# Substitutions in a minibinder against a DUF7878 domain-containing protein

Target, a DUF7878 domain-containing protein from Actinomycetes, or possibly one domain of it: MRIDYHGINAADLRGSTIADYLVNIEADFELSDEAGVIYSEFAFPIAELARELARWIAQGEDVATDFSFSSLSFPEPGSVTITRSGSGWTAGSMFADDRTPAPVPWAVLARGIEGFVEDVRKDVAALGIDPSFIGATRD

Starting binder, 65 residues: NRLAKFAGVPAHIQELLDEFLQDLENGDVDEHTFEKVLAQLEEALDAGSLENVERLLKVIIEYTQ

Modelled complex:
Amino acid sequence: MRIDYHGINAADLRGSTIADYLVNIEADFELSDEAGVIYSEFAFPIAELARELARWIAQGEDVATDFSFSSLSFPEPGSVTITRSGSGWTAGSMFADDRTPAPVPWAVLARGIEGFVEDVRKDVAALGIDPSFIGATRD
Amino acid sequence: NRLAKFAGVPAHIQELLDEFLQDLENGDVDEHTFEKVLAQLEEALDAGSLENVERLLKVIIEYTQ
């Protein structure tokens, strides 16, 4: 699983609460696997995704339940999903239900998520925003 | 007004909605953020999902306190 983004910005940000950050820090977003793009979206809440993935991965494999991105920017969860499938985990989206990505081990998933979260924290800081609301990941 | 469509929701959801509106009136949430979240609340209500209306409200209220 791979998460790519570009054009991260806070152009619509007017307030300084966590809610303002979660809704208004946006980027053009792409979720992919080895077979190609699973789901992509313009003006995606990229900092919110990073925050929720950091919280999820920190639980550890033995505790984690399936991930379904619960976002203030969507009326229902599921724009990004990560589901246990046998001994591995499958990334997906409710908007791409015709895809059946191959499962990956937790260690591979965690490394990808950790890299993504760190990239978003750095880019949010570069925008002049304290990235602490995103949090840190654990192996 | 846009909030009129929520008049029939259960009392516990109405209480959450009142708190969200109070946060706007107090200036504890930006007007632009409020409008974006309200649009998602409207879509969730139109889809018949009181569960998602409640979910959105609980999350936004937590982060505007």

All structures and binding effects described here are computed, and none has been measured.

The target site combines a nonpolar patch (A19, L22, V23 and L72) with a polar edge (D12, R14, D20, N24 and E26) and the loop from S70 to P77. The binder's helix 2 meets the polar edge through H32, T33 and K36. Its helix 3 gathers L56, V59 and I60 around target L72.

## 1. D28E

D28E, in the binder loop before helix 2, leaves predicted binding essentially unchanged. Both acidic side chains only graze target T17, so the extra length finds no new partner. The starting design remains the template, the best design so far, on which each trial builds.

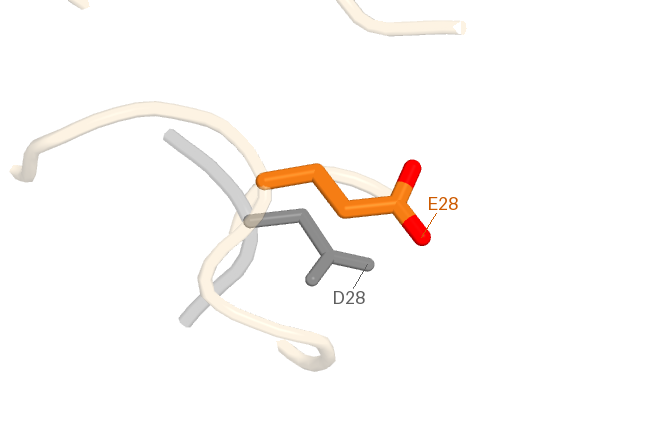
Binder D28E, with no target residue near enough to draw; close-ups show old side chains in gray, new ones in orange and target residues in blue. In every panel, a dashed line is a polar contact in that particular model; the discussion ignores those that don't recur across predictions.

## 2. T33Q and R55V

T33Q in helix 2 and R55V in helix 3 together cause a large predicted loss. In the template, binder T33 hydrogen-bonds to target D20 and N24, and binder R55 to target S70 and the backbone of F74 and P75. The variant cannot be placed reliably on the target, and disruption of either network could be responsible.

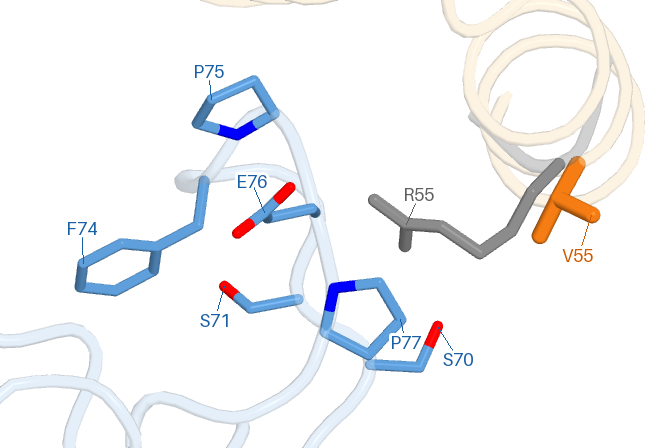
Binder R55V, overlaid on the template's pose, beside target S70, S71 and F74 to P77.

## 3. R55Q and L56M

Pairing R55Q with L56M in helix 3 makes little predicted difference. Glutamine keeps none of the arginine's contacts, while methionine retains target L72 and also reaches P75. Binder N52 and Y63 gain hydrogen bonds to the target backbone, so new contacts may offset those lost.

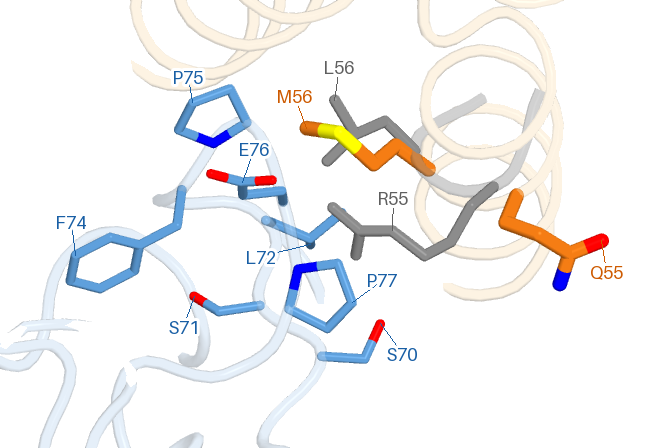
Binder R55Q and L56M beside target S70 to L72 and F74 to P77.

## 4. N52L and L56M

A large predicted loss follows N52L with L56M, both in helix 3. Binder N52 lies against target P75 and E76, whereas leucine keeps only E76, and binder M56 touches just target L72. Because trial 3 tolerates L56M, N52L is the likelier cause, although it is not isolated.

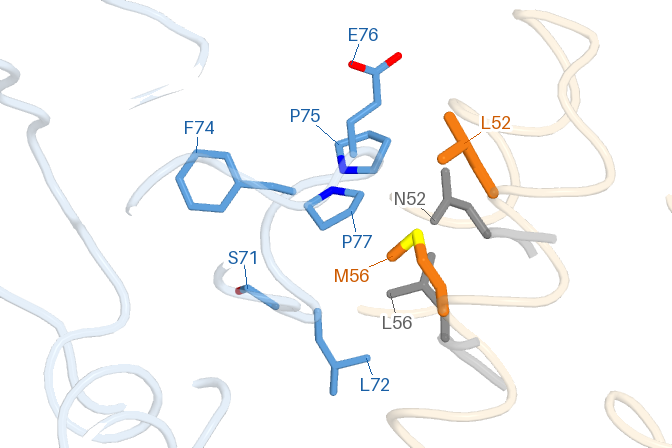
Binder N52L and L56M beside target S71, L72 and F74 to P77.

## 5. L56R

L56R alone produces a large predicted loss. The arginine hydrogen-bonds to the backbone of target S71 and F74 but gives up leucine's packing against target L72. Binder R55 also loses its bond to target F74. The new polar contacts appear to be a poor exchange for nonpolar cover.

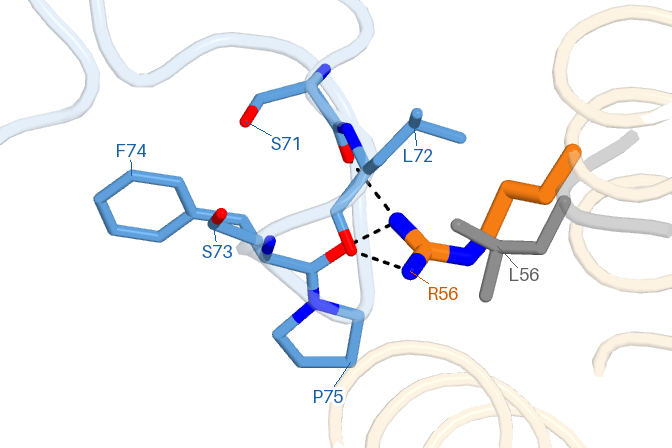
Binder L56R beside target S71 to P75.

## 6. D23A

D23A, in helix 1, gives a predicted gain and enters the template. Neither side chain holds a lasting contact with the target, so the interface does not explain the result. Alanine favors helices more than aspartate does and may stabilize the binder's fold.

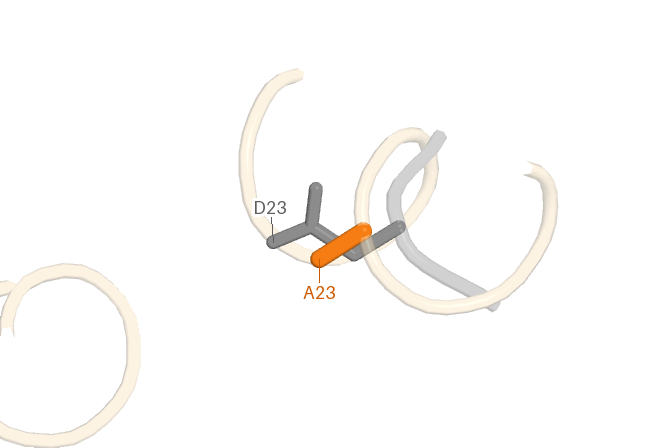
Binder D23A, with no target residue near enough to draw.

## 7. R55K

R55K, in helix 3, results in a predicted loss. Lysine keeps the charge but only brushes target S70 and P77, without arginine's hydrogen bonds to the loop. Those bonds probably help, although trial 3 suggests that they can be spared when other contacts compensate.

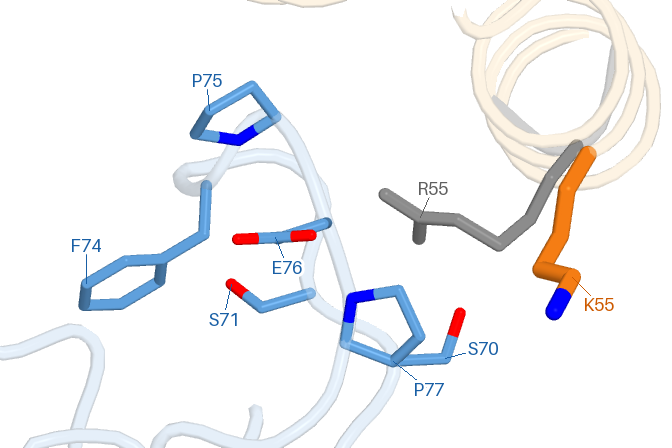
Binder R55K beside target S70, S71 and F74 to P77.

## 8. N52K

With N52K, the predicted loss is large. Lysine keeps target P75 but leaves E76, and in helix 2, binder K36 loses its salt bridge to target E26. Together with trial 4, this suggests that compact asparagine fits here better than either leucine or lysine.

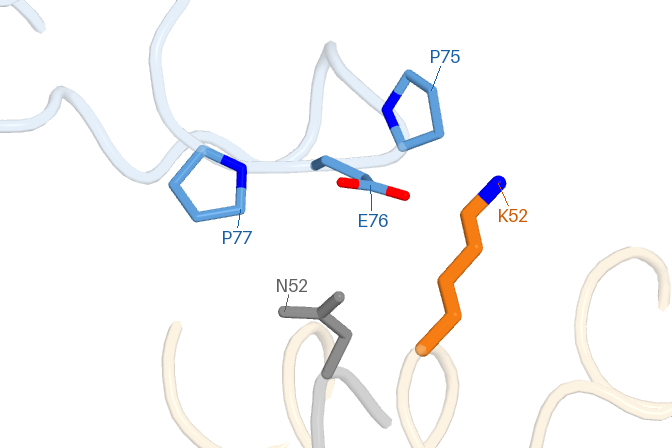
Binder N52K beside target P75, E76 and P77.

## 9. V37E

V37E, in helix 2, brings a large predicted loss. The valine lightly touches target V23 and L72, and the variant has no dependable bound arrangement. The cost of burying a charge beside these nonpolar residues is a plausible cause.

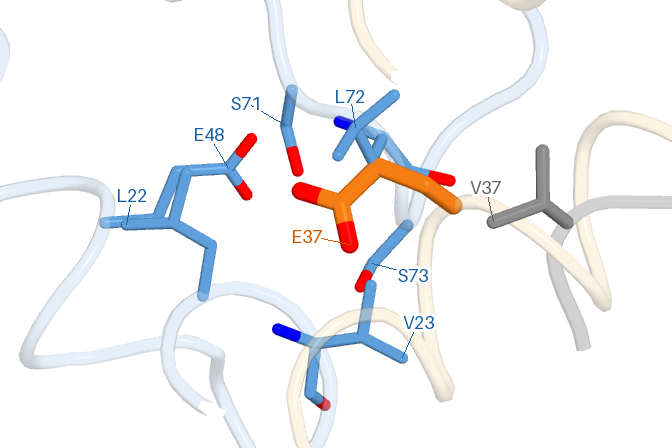
Binder V37E, overlaid on the template's pose, near target L22, V23, E48 and L72.

## 10. V29L

The loop substitution V29L yields a predicted gain and joins D23A in the template. Like valine, leucine only skims target T17, A19 and D20. Elsewhere, the backbone of binder D28 gains a hydrogen bond to target T17, binder H32 bonds to target R14, and binder V37 settles against target L72. Although a few other contacts lapse, the benefit may come from better seating of the loop and helix 2.

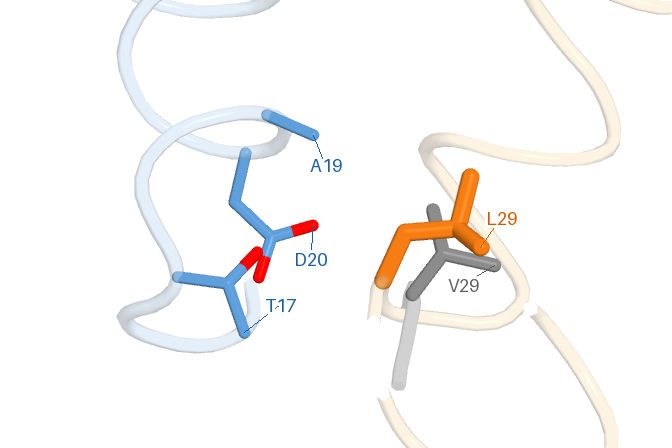
Binder V29L beside target T17, A19 and D20.

## 11. V59N

Predicted binding holds steady with V59N in helix 3. The side chain trades packing against target L72 for a hydrogen bond to target S70, apparently an even exchange. The template keeps valine.

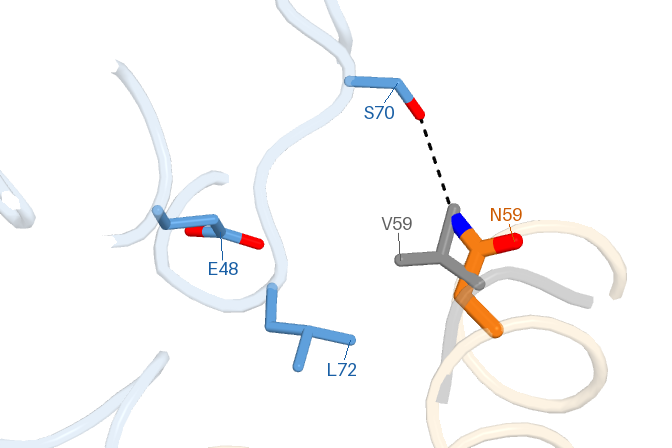
Binder V59N beside target E48, S70 and L72.

## 12. Y63G

Y63G, near the end of helix 3, has no clear predicted effect. In the current template, the tyrosine rests against target A19, L22, E48 and L72 and hydrogen-bonds to E48. Glycine instead makes a backbone-to-backbone hydrogen bond with target A19, which binder I60 now also touches. A closer approach may make up for the missing ring.

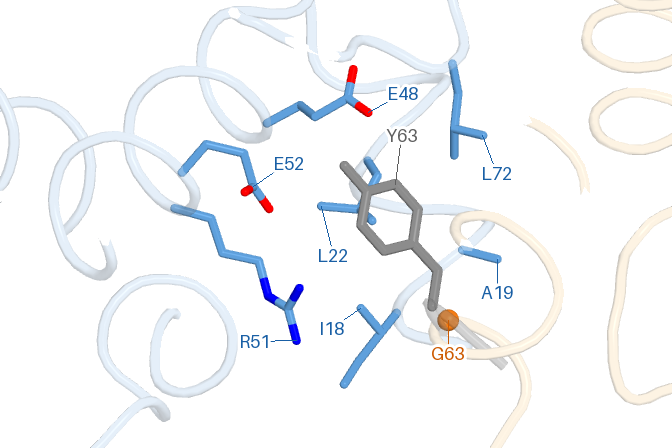
Binder Y63G among target residues including A19, L22, E48, R51 and L72.

## 13. Q40Y

Q40Y, in helix 2, leads to a predicted loss. Its packing shifts from target S73 and F74 to L72 and S73, while binder V37 and E43 lose contact with target L72 and P75, respectively. The bulky ring may displace its neighbors.

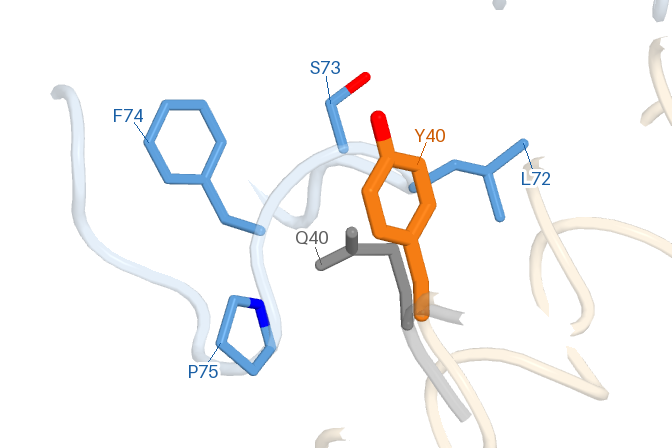
Binder Q40Y beside target L72 to P75.

## 14. V59T

V59T is predicted to be about neutral. Threonine has valine's branched shape and preserves the contact with target L72. As in trial 11, the position accepts a small polar side chain without improving on the template.

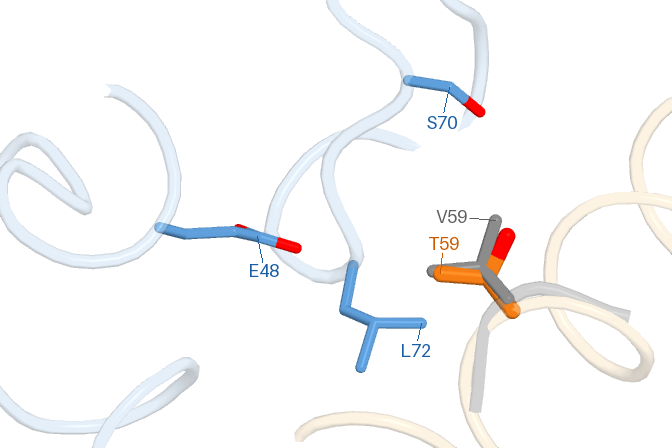
Binder V59T beside target E48, S70 and L72.

## 15. D30F

A predicted loss accompanies D30F in the loop before helix 2. Phenylalanine keeps the contacts with target R14 and G15 and the backbone hydrogen bond to target D20. However, binder H32 parts from target R14 and binder D28 loses its bond to target T17, suggesting that the ring unsettles the loop.

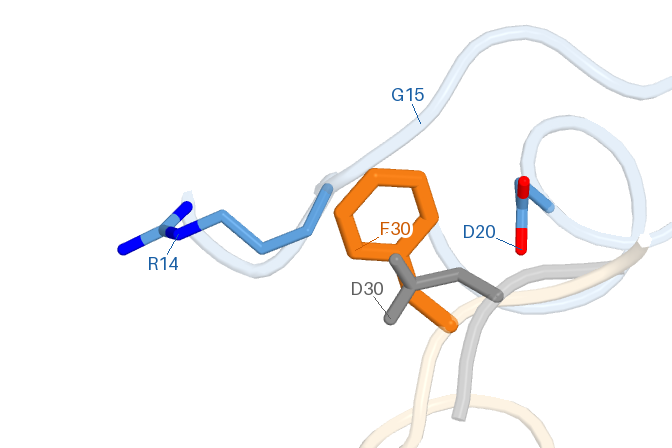
Binder D30F beside target R14, G15 and D20.

## 16. T33I

T33I, in helix 2, incurs a large predicted loss. Isoleucine still touches target D20 and V23 but has no hydroxyl to bond with D20 and N24. Binder D30 also loses its backbone bond to target D20, and their negative charges sit close together. Threonine's short polar side chain appears important, which is consistent with trial 2.

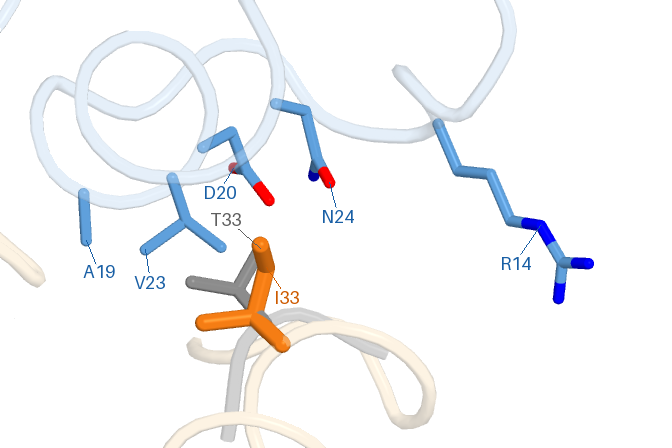
Binder T33I beside target R14, A19, D20, V23 and N24.

## 17. D28Y and D30S

The loop substitutions D28Y and D30S give a predicted gain, and both are kept. Binder Y28 retains the backbone hydrogen bond to target T17. Binder S30 keeps its backbone bond to target D20 and adds bonds to that residue and to the backbone of target R14. Removing two negative charges near target D20 may also help, but the two substitutions' contributions cannot be separated.

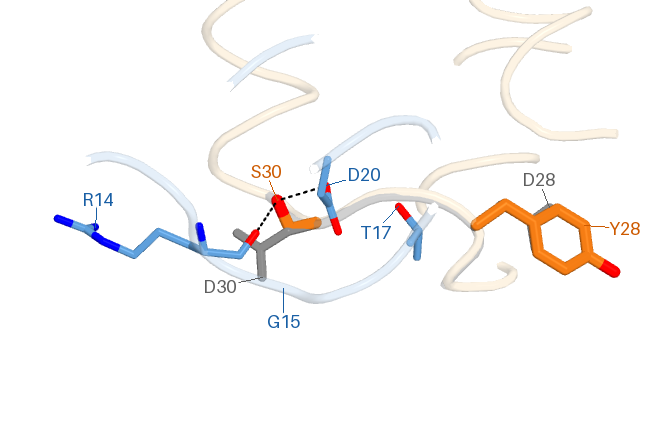
Binder D28Y and D30S beside target R14, G15, T17 and D20.

## Final design

The best design carries D23A, D28Y, V29L and D30S. It shows a large predicted gain over the start, and its interface is modelled with confidence.

Final binder: NRLAKFAGVPAHIQELLDEFLQALENGYLSEHTFEKVLAQLEEALDAGSLENVERLLKVIIEYTQ

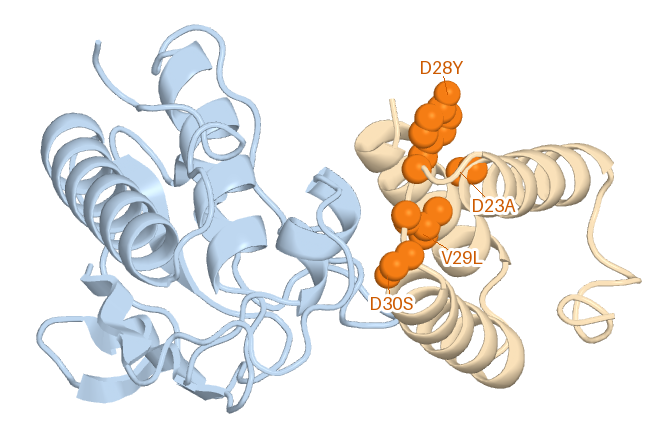
The final complex, with the target in pale blue, the binder in pale orange and side chains that differ from the start as orange spheres.

## What the target wants from a binder

At the target's polar edge, the predictions favor short hydrogen-bonding side chains: binder T33 against target D20 and N24, and probably binder S30, tested only alongside Y28. Binder H32 bonds to target D12, and binder K36 forms salt bridges with target D12 and E26, though neither position is varied. Binder L29 and A23 are also favored, apparently for indirect reasons.

Around target L72, the predictions favor nonpolar side chains at binder positions 37 and 56, with I60 completing the packing. Along the rest of that target loop, they favor keeping binder Q40, N52 and R55, although Q55 is tolerated together with M56. Binder position 59 accepts small polar residues, and position 63 can do without its ring.

The predictions argue against a charge at binder position 37 or 56, an aromatic ring at 30 or 40, lysine at 55, a longer side chain at 52, and loss of the hydroxyl at 33.